Shaping a nanobody against a DUF5329 protein from Endozoicomonas

A surface rich in charged and polar side chains is awkward to bind, because every group that a binder buries must be compensated for the water it loses. The site considered here, on a DUF5329 domain-containing protein from Endozoicomonas, posed that problem: it combined a lysine-rich helical stretch with neighboring strands and a loop bearing several hydroxyl groups. All the structures and binding effects described here were inferred by computation, and none was observed experimentally.

The target sequence was: MKIFSLTFLLLINISVLNNAYAETPSSEIDHLIAYVARSNCDFIRNGSSHPSSEAVEHMQNKYKYFRKKIKTAEQFIEMSASKSTLSGKPYWIKCPDRKEVPSQAWLLEELSRYRQNK

The starting nanobody, a 122-residue VHH, was: EVQLQASGGGLVQAGGSLRLSCAASGSIFLINDMAWYRQSPGKERELVAKSTSEGIIYADSVKGRFTISNDAAKNTVDLQMNSLKPEDTAVYYCNAESFNEDSPSFRPYNVWGQGTQVTVSS

Co-folded model of the target and the binder:
């Protein structure tokens, strides 16, 4: 009999009230994914560098996994784009001629810009 | 690497019930979707039930008779089969769409369990 472990992340449901904003969280999440897709940045996970197309695919796979728990763009960033669910190691972004920065901070900054320009 | 072990098959009279269980094991992985397929001799493997993040999908031939359910604590997905008919006779396979976010590939892949025989006699 083969014995393997499943990592199952069924976290506490966070009730997110969307009454303070008229915007849909899905439009913000779509914007963030598009922002990653059109960047010229490398995305670093567990010390390995990946182009933006692979980063988008990876984020979308994690988004699918966490779909029922993600109600806000901030939750999308935290759960799908900030750190390894398995190891806890943060993800990093390296853009040309720029210092490495945490992926979470980079995406939160863009979310703020997006909200200001609406 | 993820491995799936299906169990719970057997011989049952028409109108009876069986519960199939699929145990998933391995390390360093996430599971997106889990499903049961079946294959009768001379036919292609067909979807029976699928549990996704967006809901549950059943084949028309089993709606109302079969129920798929997860147990995260036991790392299992079960298929409760009620009101069984001779045409439900098949080898039943569990399937998982697995994702190891830390692997170099980072792409989901499907894992298949070994089948378990279900035979429904009239």

Residues are numbered sequentially along each chain, without an antibody numbering scheme. Each round made replacements in the parent sequence, meaning the best design up to that point. The starting nanobody had no reliably predicted binding position.

The first round put tryptophan in place of Phe29 and phenylalanine in place of Leu30, both in CDR1, and valine in place of Asp102 in CDR3. None of the old residues had assignable contacts. Relative to the parent, predicted affinity was lowered. The more hydrophobic variant also lacked a dependable pose, leaving no structural explanation, and it was dropped.

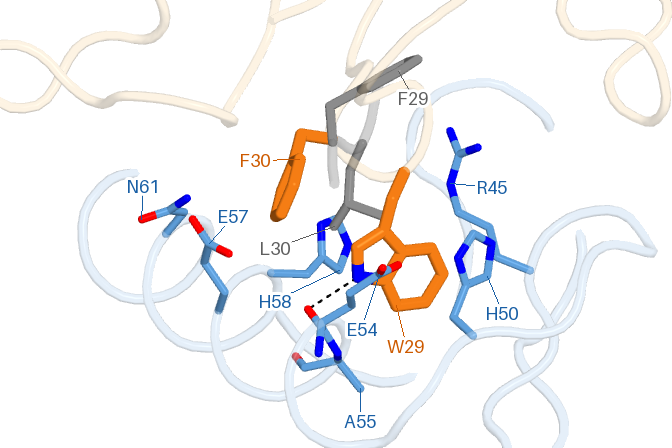
Trp29 and Phe30 near target His50, Glu54, Glu57 and His58, with the old binder laid onto the new pose, old side chains gray, new ones orange and target residues blue. Dashes in these pictures mark polar contacts in a single prediction; only those that persist from model to model count as bonds in the text.

Round two placed tyrosine at Ile31 in CDR1, and histidine at Glu101 and tyrosine at Pro108 in CDR3, again without known contacts to go on. This variant was modelled to bind worse. Its placement remained uncertain, so the loss could not be traced to any of the added rings, and the starting sequence stayed.

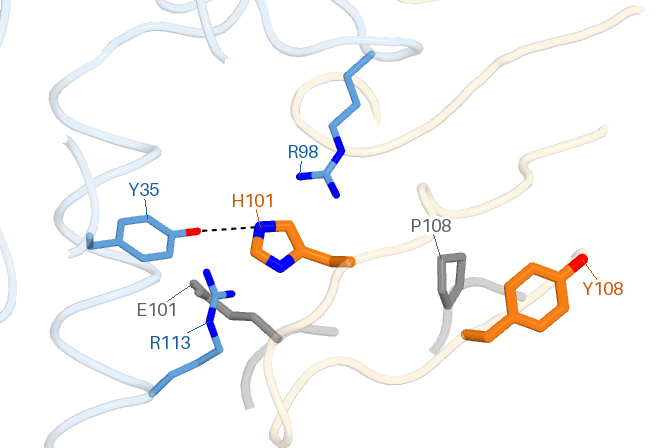
His101 and Tyr108, with the old binder laid onto the new pose and target Tyr35, Arg98 and Arg113 drawn.

Next came aspartate in place of Ser27 and tyrosine in place of Leu30 in CDR1, with serine in place of Pro104 in CDR3, all residues without established partners. The calculations indicated that the combination disfavored complex formation. No trustworthy pose emerged to say why, and it was set aside.

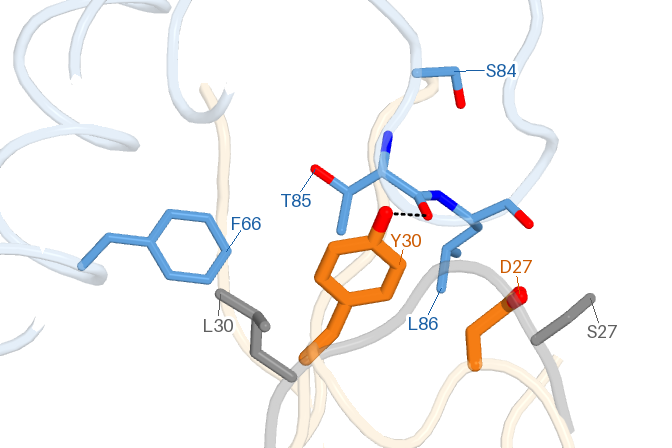
Tyr30 and Asp27, with the old binder laid onto the new pose, near target Phe66, Ser84, Thr85 and Leu86.

Round four introduced leucine in place of Ile28 in CDR1 and asparagine in place of Ser53 in CDR2, neither of which had a defined contact. The prediction placed this variant above the parent, and it now had a credible pose. Leu28 just grazed target Leu86, while Asn53 hydrogen bonded to the backbone of target Lys64 and Tyr65. An amide reaches farther than a serine hydroxyl and may have helped fix the binder against the helix, although the replacements were not separated. Both were carried forward.

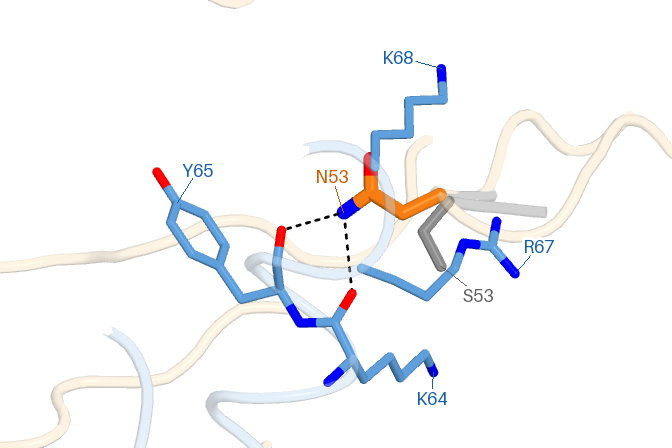
Asparagine in place of Ser53, beside target Lys64, Tyr65, Arg67 and Lys68.

Round five put glutamine in place of Thr52 in CDR2, tyrosine in place of Glu101 and serine in place of Phe106 in CDR3. Thr52 had only brushed target Lys68, and Phe106 had rested on target Glu54, Glu57 and His58. Glu101 had formed a salt bridge with target Lys62 and hydrogen bonds to target Ser84, Thr85, Tyr91 and the backbone of Thr85 and Leu86. The variant was predicted to reduce affinity greatly, and was discarded. The pose dissolved, plausibly because a bulky, neutral phenol could not stand in for a carboxylate among so many donors, though the other replacements may have contributed.

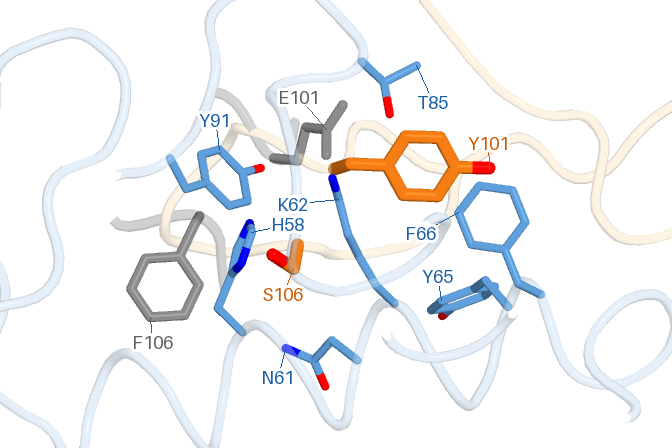
Tyr101 and Ser106, with target His58, Asn61, Lys62, Thr85 and Tyr91.

Round six tried isoleucine in place of Asn32, a CDR1 residue lying against target Lys64, and aspartate in place of Glu101 within that polar network. The computed outcome was a more stable complex, and the pair entered the parent sequence. Ile32 still lay against Lys64, where it could suit the lysine's hydrocarbon stem. Asp101 kept the salt bridge and the bonds to the target's 84–86 loop. Binder Asn100 now reached target Leu86, and binder Asp102 bonded to target Asn46 and Ser87, while binder Asp33 and Glu97 lost salt bridges to Lys64. The shorter acid may have drawn CDR3 closer to the loop.

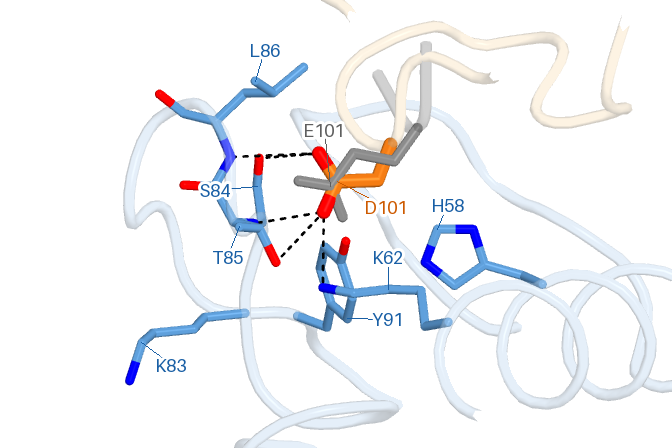
Aspartate in place of Glu101, among target His58, Lys62, Ser84, Thr85, Leu86 and Tyr91.

Consider next alanine in place of Leu28, which skimmed target Leu86, together with asparagine in place of Asp101, the partner of target Lys62. Predicted affinity fell sharply, no reliable pose remained, and the parent stood. Asparagine has nearly the shape of aspartate but lacks its charge and exchanges one acceptor for a donor. Given how little Leu28 touched, the missing carboxylate was the likelier cause.

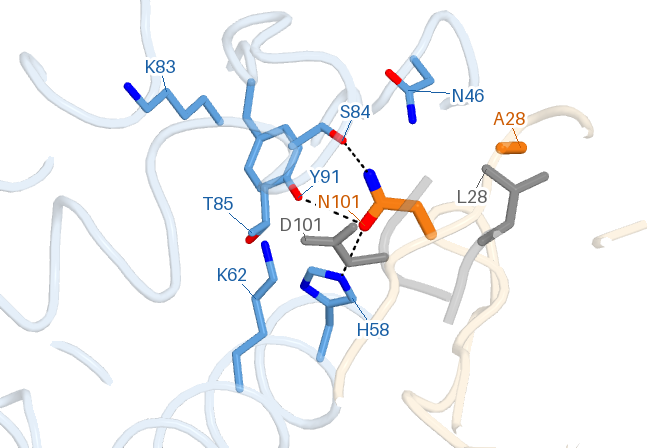
Asn101 and Ala28, with target Asn46, His58, Lys62, Ser84, Thr85 and Tyr91.

Round eight put valine in place of both Ile31 and Ser98, and threonine in place of Pro108. Ile31 had made glancing contact with target Tyr65, Ser98 in CDR3 had no persistent partner, and Pro108 had leaned on target Asn61. This variant was expected to bind better, and all three replacements were retained. The contacts stayed the same and did not explain the gain; an effect on the binder's own loop conformations was one possibility.

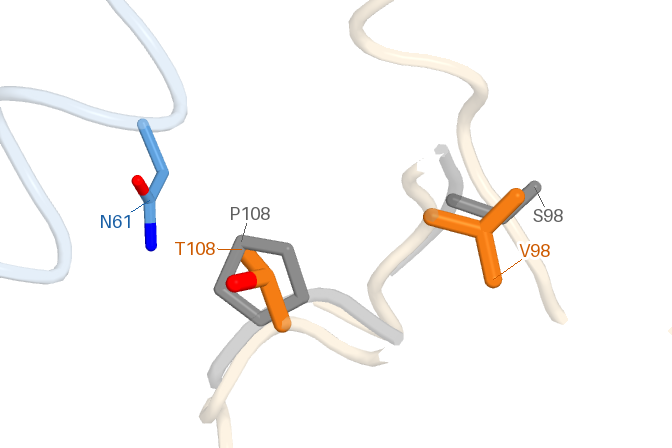
Thr108 and Val98, with target Asn61.

Round nine altered CDR3 with asparagine in place of Ser103, leucine in place of Phe106 and tyrosine in place of Arg107. The backbone of Ser103 had bonded to target Arg45, Phe106 had covered target Glu54 and Glu57, and Arg107 had lightly met Glu57. Our calculations indicated that the changes disfavored binding, so they were not kept. Asn103 and Tyr107 found no lasting partners, and Leu106 shifted to target His58. Binder Pro104 gained target Ser48, apparently too little to offset the lost contacts.

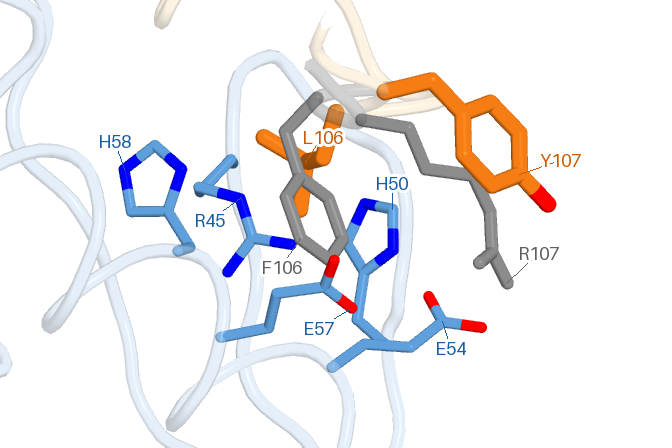
Leu106 and Tyr107, near target Arg45, His50, Glu54, Glu57 and His58.

Round ten made a single replacement, serine in place of Leu28, at the fringe of target Leu86. The modelling ranked it above the parent, and it was adopted. Ser28 made the same marginal contact, so the interface offered no explanation, though a small polar group may suit a peripheral position. Evidently a large side chain was unnecessary here, which strengthened the suspicion against Asn101 in round seven.

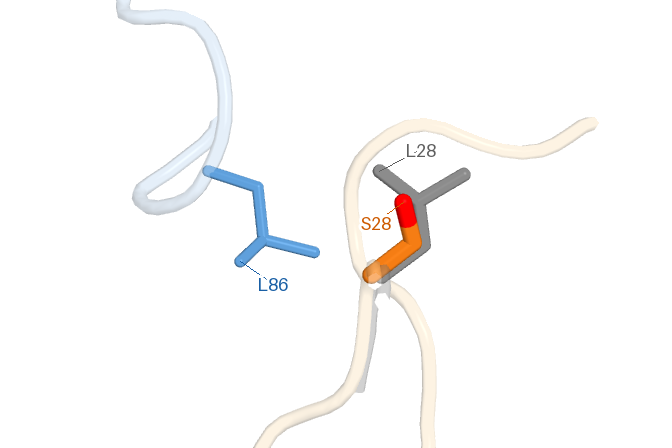
Serine in place of Leu28, near target Leu86.

Round eleven put methionine in place of Asn100 and asparagine in place of both Pro104 and Phe106. Asn100 had lain against target Leu86, the Pro104 backbone had bonded to target Arg45 and His50, and Phe106 still covered the two target glutamates. The variant was predicted to weaken binding severely and was rejected. Asn104 bonded to target Ser48, and Asn106 to target Arg45, Glu54 and, through its backbone, Asn61. However, Met100 made no stable contact, and binder Asp101 lost its packing against target Ser84 and a bond to Thr85, despite gaining one to Tyr91. New peripheral bonds seemingly could not repay a disturbed center.

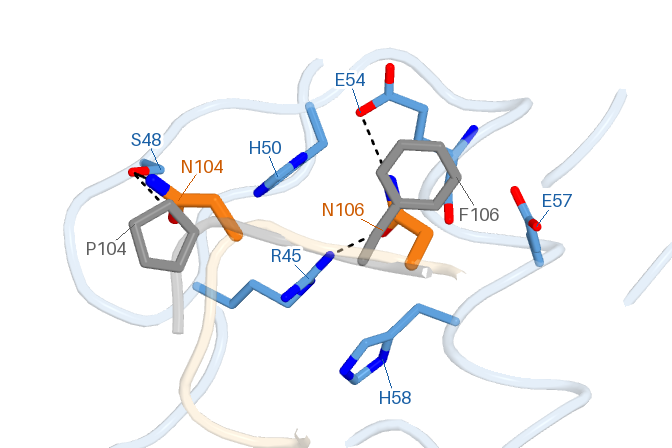
Asn106 and Asn104, with target Arg45, Ser48, His50, Glu54 and Glu57.

Round twelve combined valine in place of Ile32, which contacted target Asn61 and Lys64, with tyrosine in place of Asn53, which bonded to the helix backbone and lay against target Lys68. The modelled complex was strongly destabilized, and the parent was retained. Val32 reached only Lys64. Tyr53 settled against target Lys64 and Arg67, its backbone bonding to the latter, but the asparagine's bonds were gone. An aromatic ring was probably a poor trade for that amide, and the shorter valine may have added to the cost.

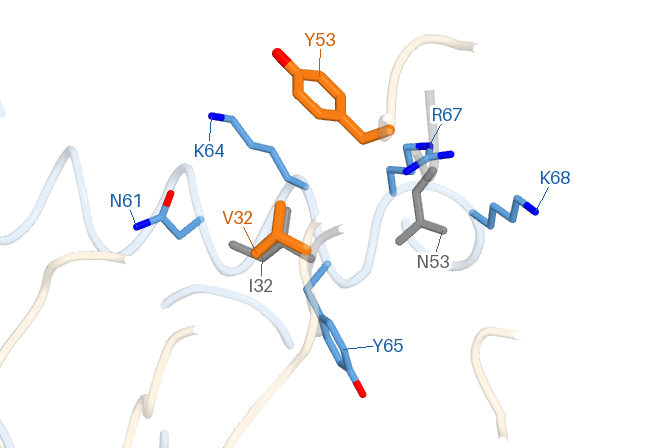
Tyr53 and Val32, with target Asn61, Lys64, Tyr65, Arg67 and Lys68.

Round thirteen returned glutamate in place of Asp101, in the site between target Lys62 and the hydroxyl-rich loop, and put histidine in place of Pro104, whose backbone bonded to target Arg45 and His50. Computed affinity dropped steeply, and neither was kept. Glu101 maintained the salt bridge and loop bonds, but His104 scarcely met Arg45 and His50, and binder Leu30 lost target Thr85 and Leu86. The longer acid, the loss of proline's rigidity, or both may have shifted the binder's seating.

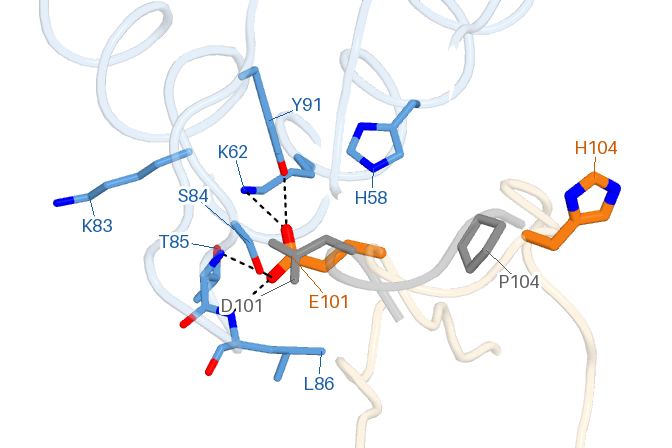
Glu101 and His104, with target His58, Lys62, Ser84, Thr85, Leu86 and Tyr91.

Round fourteen used threonine in place of Ile32, still against target Asn61 and Lys64, and asparagine in place of Asp102, which bonded to target Ser84, Ser87 and, by its backbone, Asn46. This variant was predicted to bind worse and was abandoned. Thr32 kept only Lys64, and of the hydrogen bonds Asn102 kept only that to Ser87. A carboxylate probably served those hydroxyls better, and a restored salt bridge from binder Asp33 to target Lys64 did not rescue the design.

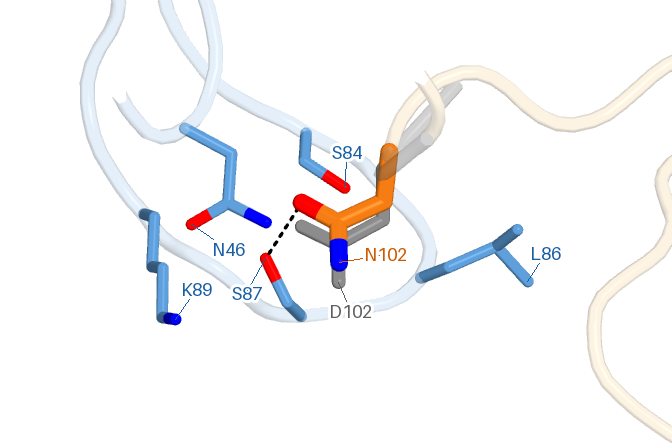
Asparagine in place of Asp102, near target Asn46, Ser84, Leu86, Ser87 and Lys89.

Round fifteen placed glycine at Asn53, the residue bonded to the backbone of target Lys64 and Tyr65, and proline at Arg107, which grazed target Glu57. The calculations indicated less favorable complex formation, leaving the parent unchanged. Gly53 only skirted the helix, Pro107 remained marginal, and binder Ser105 lost a backbone bond to target Arg45. As with tyrosine, removing the amide at 53 was a plausible cause.

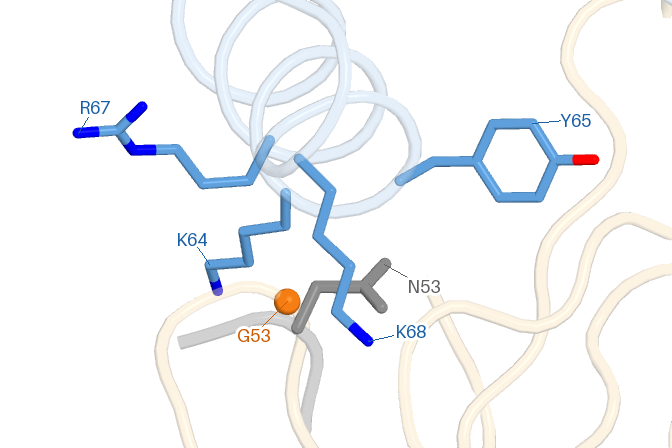
Glycine in place of Asn53, beside target Lys64, Tyr65, Arg67 and Lys68.

Round sixteen brought glutamine in place of Phe106, over target Glu54 and Glu57, and arginine in place of Tyr109, a CDR3 residue without a regular partner. The prediction put this variant ahead of the parent, and both were carried forward. Gln106 contacted both glutamates and target His58, and its backbone bonded to target Asn61; Arg109 had no consistent contact. Binder Ile32 moved from target Asn61 to Tyr65, and binder Pro104 and Ser105 each lost a backbone bond. Glutamine may combine reach and polarity in a way that serine, leucine and asparagine did not, although none was tested alone.

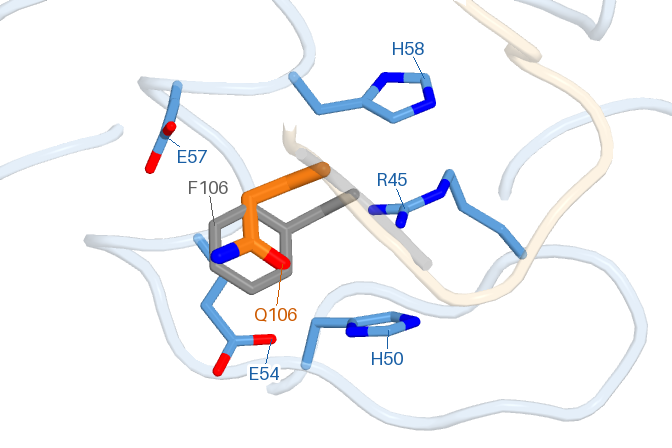
Glutamine in place of Phe106, with target Arg45, His50, Glu54, Glu57 and His58.

Round seventeen put aspartate in place of Ile32, now against target Lys64 and Tyr65, and threonine in place of Asp101, still paired with target Lys62. The variant was predicted to lose much of the parent's affinity and was discarded. It had no convincing pose, as with the other neutral residues at 101, though charging a hydrophobic contact at 32 could also have hurt.

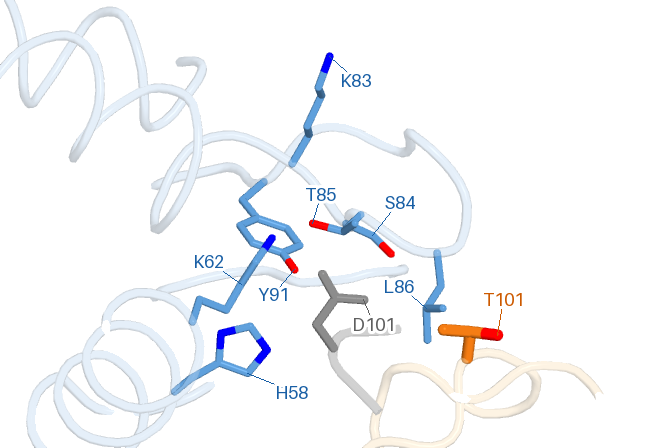
Threonine in place of Asp101, with the variant laid onto the earlier design's pose among target His58, Lys62, Ser84, Thr85 and Tyr91.

The best design was therefore that of round sixteen, predicted to bind far better than the start and with a confidently modelled interface. It carried Ser28, Val31, Ile32, Asn53, Val98, Asp101, Gln106, Thr108 and Arg109.

Its sequence was: EVQLQASGGGLVQAGGSLRLSCAASGSSFLVIDMAWYRQSPGKERELVAKSTNEGIIYADSVKGRFTISNDAAKNTVDLQMNSLKPEDTAVYYCNAEVFNDDSPSQRTRNVWGQGTQVTVSS

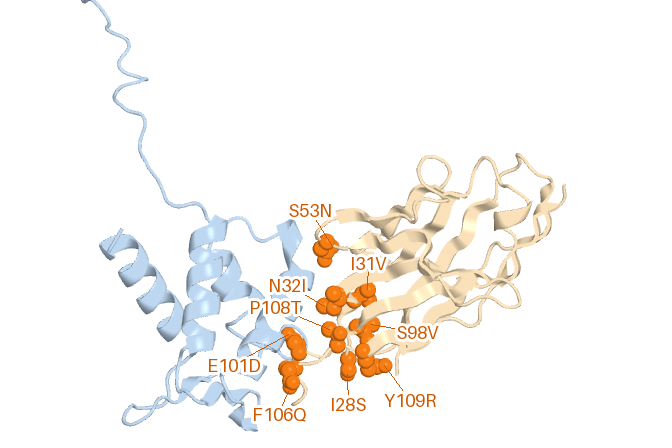
The final complex, with the target pale blue, the binder pale orange and side chains that differ from the start as orange spheres.

The predictions favored, above all, a carboxylate at binder position 101, preferably aspartate, pairing with target Lys62 and accepting hydrogen bonds from the 84–86 loop, with a second aspartate at 102 for target Ser84 and Ser87. Around this center they favored hydrophobic packing: Leu30 against target Tyr65, Thr85 and Leu86, Ile32 against target Lys64 and Tyr65, and Phe99, which was never varied, against target His58, Asn61 and Lys62. At the edges they favored asparagine at 53 for the helix backbone, proline at 104, glutamine at 106 across the target's glutamates, and serine over leucine at 28. Since most replacements came in groups, these preferences remain inferences. The changes to avoid, on these predictions, were neutralizing either aspartate, removing the amide at 53 or the proline at 104, and putting a smaller or polar residue in place of Ile32.